# Changing a minibinder against a DUF4468 protein

The target is a DUF4468 domain-containing protein from Flavobacterium magnum.

Target sequence: MNFSCSPVKQIEKKISTIDKQIKNKPFRMSFNFDDQLETKMFENENGITKMNIEVMFHRPFVIGKFQIYFENDISFFIAEKVEGDYTANSNDKKYHVSEDNKIYINNWETFDVKVVGSDRSYLDKTGYMKLIDNALKDITESEKK

Starting minibinder: MEIILRLIGDADDFIELVEENGFEATLIEESDDYTEYRLRYRDDADLSSEEQAAILSRAFRDQRDEGAKARAIARVQ

Predicted complex (target, then binder):
């Protein structure tokens, strides 16, 4: 049935709405020297709306930059850029990782997604859950009192 | 516009760094676990909150110290 907007167009409209809502609004950010993790988080009265996460992965050593959009604390879109050049010590082979993906998430629980860029997302669902959980822990644990 | 900066771990070098990058820092809370400052960027430049946050992020990244465990949390208001 093609009577409604496509899922991609619906998601892009939500992205645009969030980006307008967060412009010039308060946000939190953290920088964790130990884990090389930088997080910027936008919130409204209903919860988290957007997270920007920059992190160094260690297997392989690449830098990942993620923009994650939420509705009702559930992710519906991820933009990711992952880049790195390195030589593996074990076999002297050179590795190059370069990915620029947009992940449109129709259903988070089943991880029903459409990926534009590579043939699949850089992480699986569990990987994104860990990424988000680590960033949230980092930015929120210092606020206990 | 102001930024509330919470430092966890050894804070003295971070405050000097913040002030060298154009901010005035005023202590607003000190406890055993953290120290908290209000930051205001000097008025000789009209920078957006995002531009000010980028200055902080770059300054902290440039001061990375191997072996030190430190975190900086900023709330931009």

All structures and binding effects described here were computed, and none was measured.

Round 1. A68G+I73V came out far ahead of the starting design in the prediction. Binder loop residue Ala68 had made no lasting contact, whereas glycine formed a backbone hydrogen bond with target Asp34, perhaps through its greater flexibility. In the binder's fourth strand, Val73 kept isoleucine's contact with target Ser30 and added Ser142. Neither change could be credited separately, and the pair became the baseline.

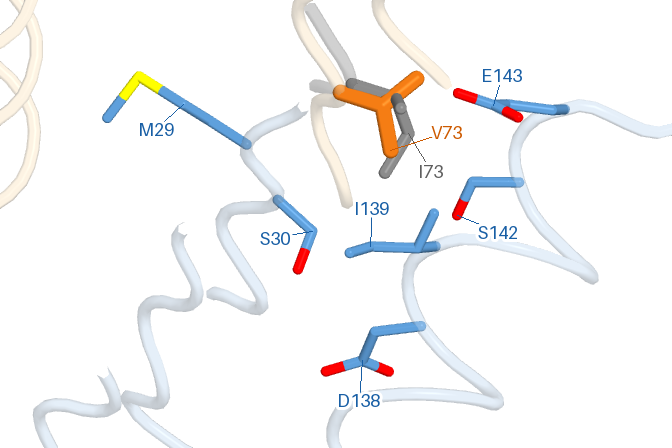
I73V near target Ser30 and Ser142, with the old side chain gray, the new one orange and target residues blue. Only one of the repeated predictions is pictured each time, with dashes for its possible hydrogen bonds; only those that persist from model to model count as bonds in the text.

Round 2. With E50D+A53G, both in the binder's second helix, predicted binding was improved. Glu50 had no steady partner, but the shorter Asp50 lay against target Asn24 and hydrogen-bonded to its backbone. Gly53 largely gave up alanine's packing on target Phe27 and Met29. Binder Ser48 and Ser49 also gained hydrogen bonds to Asn24, suggesting that this end of the helix had settled closer. Both changes were kept.

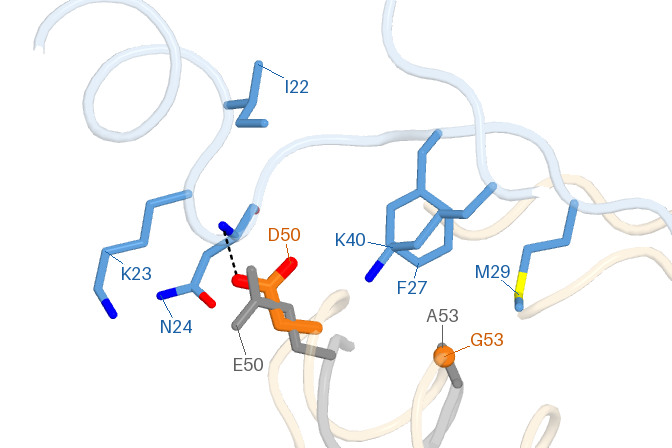
E50D+A53G with target Asn24, Phe27 and Met29.

Round 3. S49A left predicted binding essentially unchanged. Serine in the second helix had hydrogen-bonded to the backbone of target Asn24 and Lys25; alanine lost those bonds but still rested on Asn24 and Phe27. The hydroxyl seemed dispensable, possibly because water could replace it. The baseline stayed as it was.

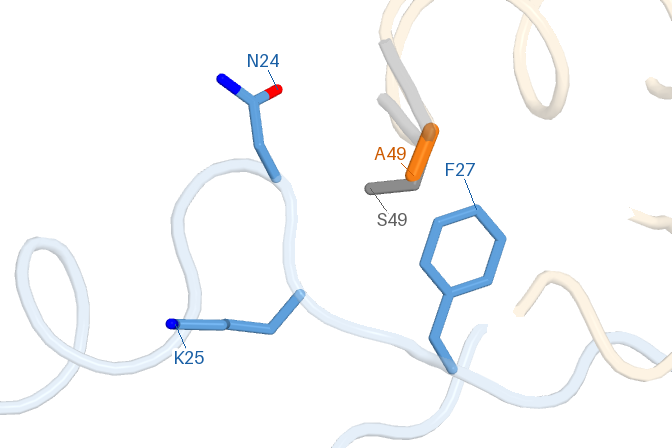
S49A beside target Asn24, Lys25 and Phe27.

Round 4. E29D+A72L was predicted to be strongly deleterious and was dropped. Binder Glu29, in the second strand, had no stable target contact, while Ala72, in the fourth, had paired its backbone with target Phe31 and packed against it. The variant could not be placed reliably, so its contacts were unknown. Leucine may have crowded the strand pairing, though an effect of Asp29 could not be excluded.

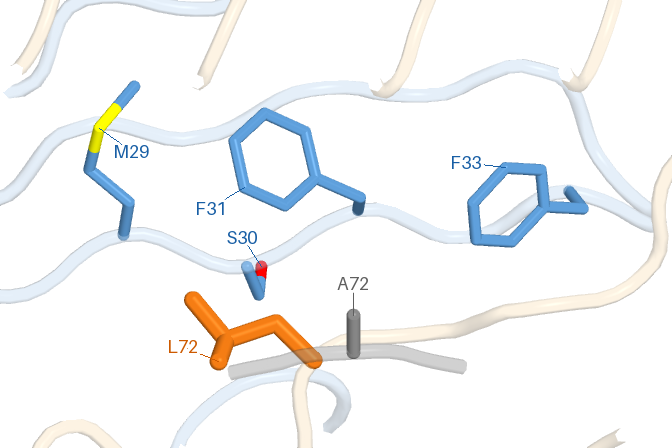
A72L, laid onto the earlier design's pose, near target Met29, Phe31 and Phe33.

Round 5. A70G was predicted to bind better and became the baseline. This position lies in the loop leading into the binder's fourth strand. Glycine gave up alanine's packing on target Phe33, retained the backbone hydrogen bond to it, and added one to target Asp34. Binder Ala11 also came against Phe33. Removing the methyl group probably let the loop follow the target more closely.

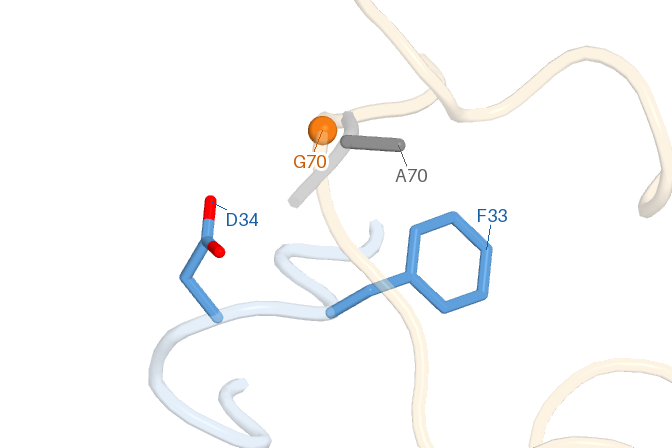
A70G beside target Phe33 and Asp34.

Round 6. S49T was predicted to be neutral and was not adopted. Threonine preserved serine's hydrogen bonds to the backbone of target Asn24 and Lys25 and extended the packing to Lys25 and Phe27. Extra contact at this end of the helix apparently counted for little.

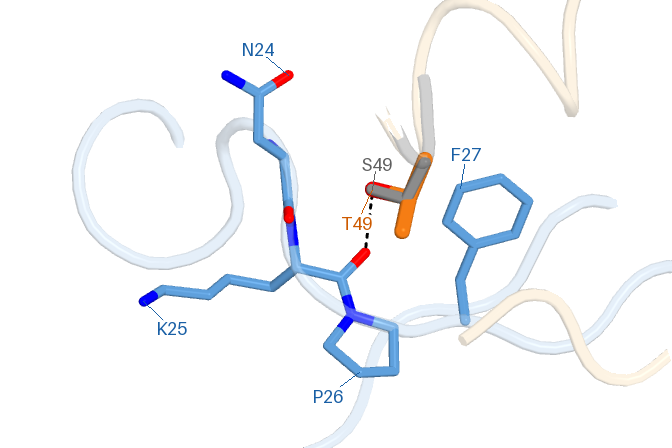
S49T with target Asn24, Lys25 and Phe27.

Round 7. G68K made no appreciable difference to predicted binding. In this baseline, binder Gly68 only grazed target Phe33 and Asp34, and lysine did the same, forming no salt bridge with the aspartate. The loop seemed to tolerate a long side chain here without using it, and glycine remained.

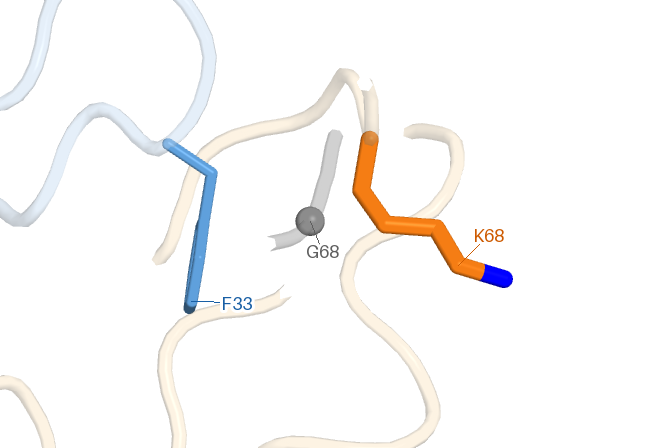
G68K near target Phe33.

Round 8. G70L fell far behind the baseline in the prediction and was discarded. Leucine kept the backbone bond to target Phe33 and packed on that residue, but lost glycine's bond to Asp34. Binder Ala11, Phe14 and Leu56 lost their packing on target Phe33, Phe31 and Met29, respectively. The branched side chain may have shifted the binder off this hydrophobic surface.

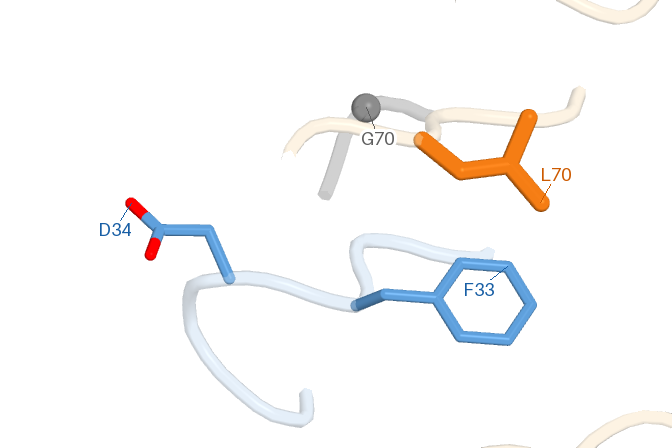
G70L beside target Phe33 and Asp34.

Round 9. A74W+Q77I was expected to hurt binding severely, so the baseline stood. In the fourth strand, Trp74 retained alanine's backbone pairing with target Met29 and added side-chain packing, while Ile77 lost glutamine's contact with target Pro26. Binder Phe14 also left target Phe31, and binder Ser48 left Asn24. The large indole may have wedged the partners apart, but the two changes were not separated.

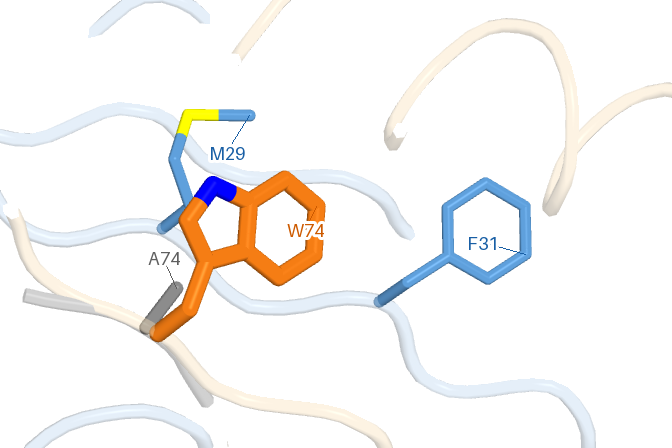
A74W with target Met29 and Phe31.

Round 10. For F14Y+K69R, predicted binding was about the same, and neither change was kept. Tyr14, in the binder's first helix, covered target Phe31 and Phe33 as phenylalanine had. Arg69 in the loop, like lysine before it, scarcely reached target Phe33 and Asp34. Both changes preserved the existing chemistry and found no new partner.

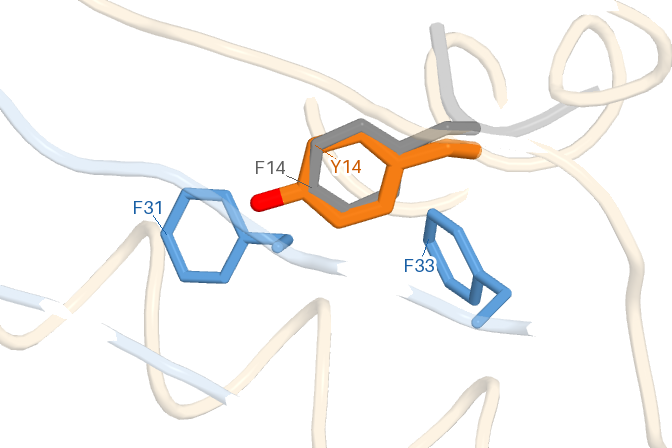
F14Y against target Phe31 and Phe33.

Round 11. R71M came out level with the baseline in the prediction and was set aside. At the start of the binder's fourth strand, methionine lay against target Asn32 and Asp138 just as arginine had. A long side chain appeared sufficient, even without a positive charge near the aspartate.

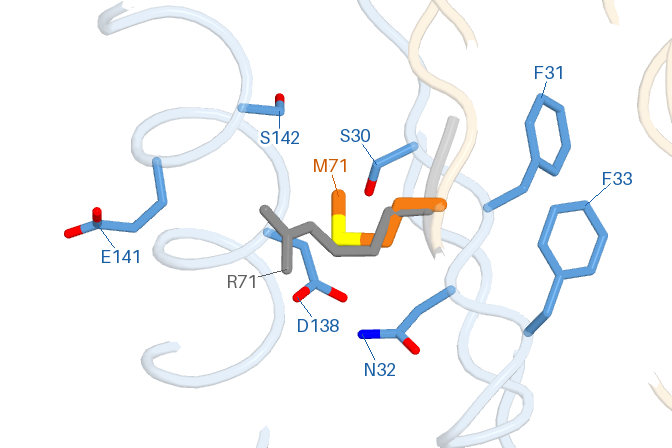
R71M near target Asn32 and Asp138.

Round 12. S49E+Q77S was predicted to be neutral, leaving the baseline in place. Binder Glu49 exchanged serine's hydrogen bonds to target Asn24 and Lys25 for packing on Phe27. At the binder's C-terminus, Ser77 maintained glutamine's contact with target Pro26. Both positions seemed permissive.

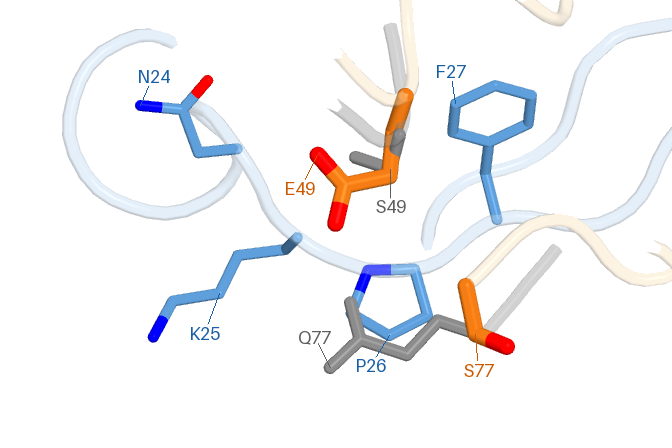
S49E+Q77S with target Asn24, Lys25, Pro26 and Phe27.

Round 13. S49A+F60Y came out ahead in the prediction, and both changes were carried forward. Binder Ala49 again lost serine's hydrogen bonds and rested on target Phe27. In the second helix, Tyr60 kept phenylalanine's packing on target Phe31, Asn32, Phe33 and Glu38 and added hydrogen bonds to the backbone of Asn32 and Leu37. Since S49A alone had been neutral on an earlier baseline, the gain probably came from the tyrosine hydroxyl, which could satisfy backbone polar groups beside the aromatic patch.

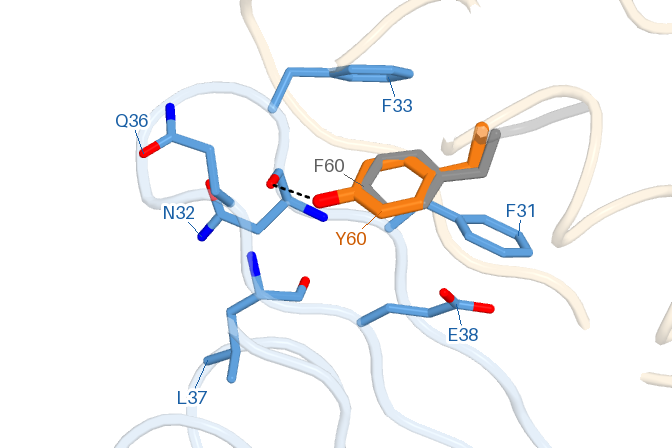
F60Y among target Phe31, Asn32, Phe33, Leu37 and Glu38.

Round 14. R61K+G70K left predicted binding much as it was and was not retained. Lys61, in the second helix, preserved arginine's salt bridges with target Glu38 and Glu54. Binder Lys70 kept glycine's backbone bond to target Phe33, packed on it and lost the bond to Asp34, but binder Gly68 gained one there. That compensation, along with lysine's flexibility, may explain why it was tolerated where leucine was not.

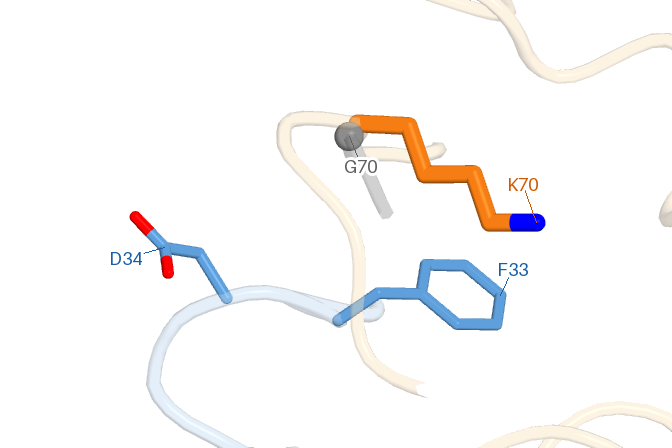
G70K beside target Phe33 and Asp34.

Round 15. G70A+R75E was predicted to bind worse and was rejected. Binder Ala70 lost glycine's hydrogen bonds to target Phe33 and Asp34, and binder Ala11, Phe14 and Tyr60 no longer packed on Phe33. In the fourth strand, Glu75 lay on target Arg28 as arginine had, but brought a negative charge near target Glu143. Round 5 suggested a cost for alanine, and repulsion may have added to it.

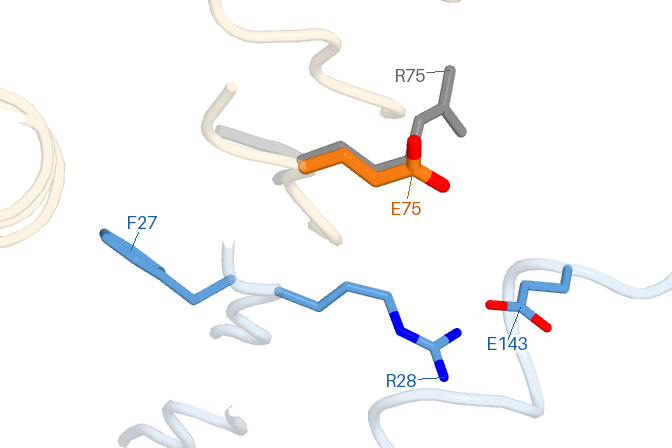
R75E near target Arg28 and Glu143.

Round 16. With Y60M+A74I, predicted binding was greatly reduced, and the baseline was retained. Binder Met60 touched target Met29 and Phe31 but lacked tyrosine's hydrogen bonds and its packing on Asn32, Phe33 and Glu38. Binder Ile74 kept the backbone pairing with target Met29 and added packing, as tryptophan had in round 9. The missing phenol ring, crowding at position 74, or both could have been responsible.

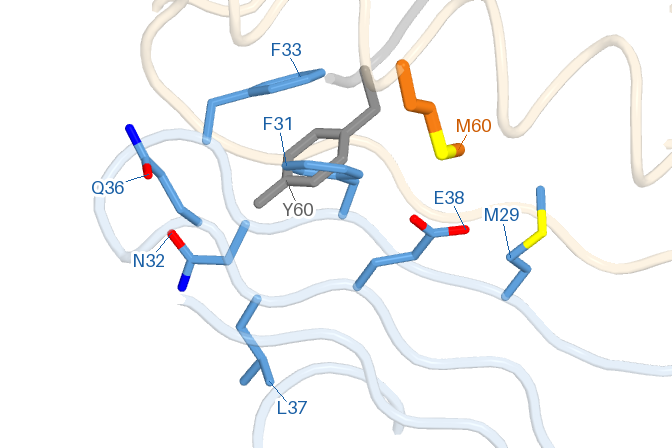
Y60M with target Met29, Phe31, Asn32, Phe33 and Glu38.

The best design was that of round 13, carrying S49A+E50D+A53G+F60Y+A68G+A70G+I73V. It was predicted to bind far better than the starting design, with a confidently modelled interface.

Final minibinder: MEIILRLIGDADDFIELVEENGFEATLIEESDDYTEYRLRYRDDADLSADEQGAILSRAYRDQRDEGGKGRAVARVQ

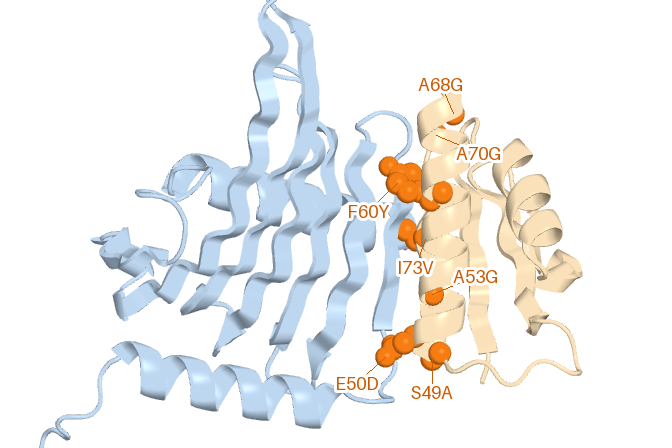
The final complex, with the target pale blue, the binder pale orange and side chains that differ from the start as orange spheres.

For this target, the predictions favored a binder strand whose backbone paired through Ala72, Ala74 and Val76 with target Phe31, Met29 and Phe27. Alanine suited positions 72 and 74; larger residues appeared only in much poorer designs, though always alongside another change. Glycine at binder position 70 extended the hydrogen bonding to target Phe33 and Asp34, and lysine was tolerated there in a paired change.

Beside the strand, the predictions favored aromatic side chains over target Phe31 and Phe33: phenylalanine or tyrosine at binder position 14, and tyrosine at 60, where it could also bond to the target backbone. Arginine or lysine at 61 matched target Glu38 and Glu54. Binder Val73, Asp50 and Gly53 arrived in favorable pairs, with Asp50 finally bridging to target Lys40, while positions 49, 68, 69 and 71 accepted alternatives. The changes to avoid, by these predictions, were leucine or alanine at 70 and, less certainly, bulk at 72 or 74, an acid at 75 and loss of the aromatic ring at 60.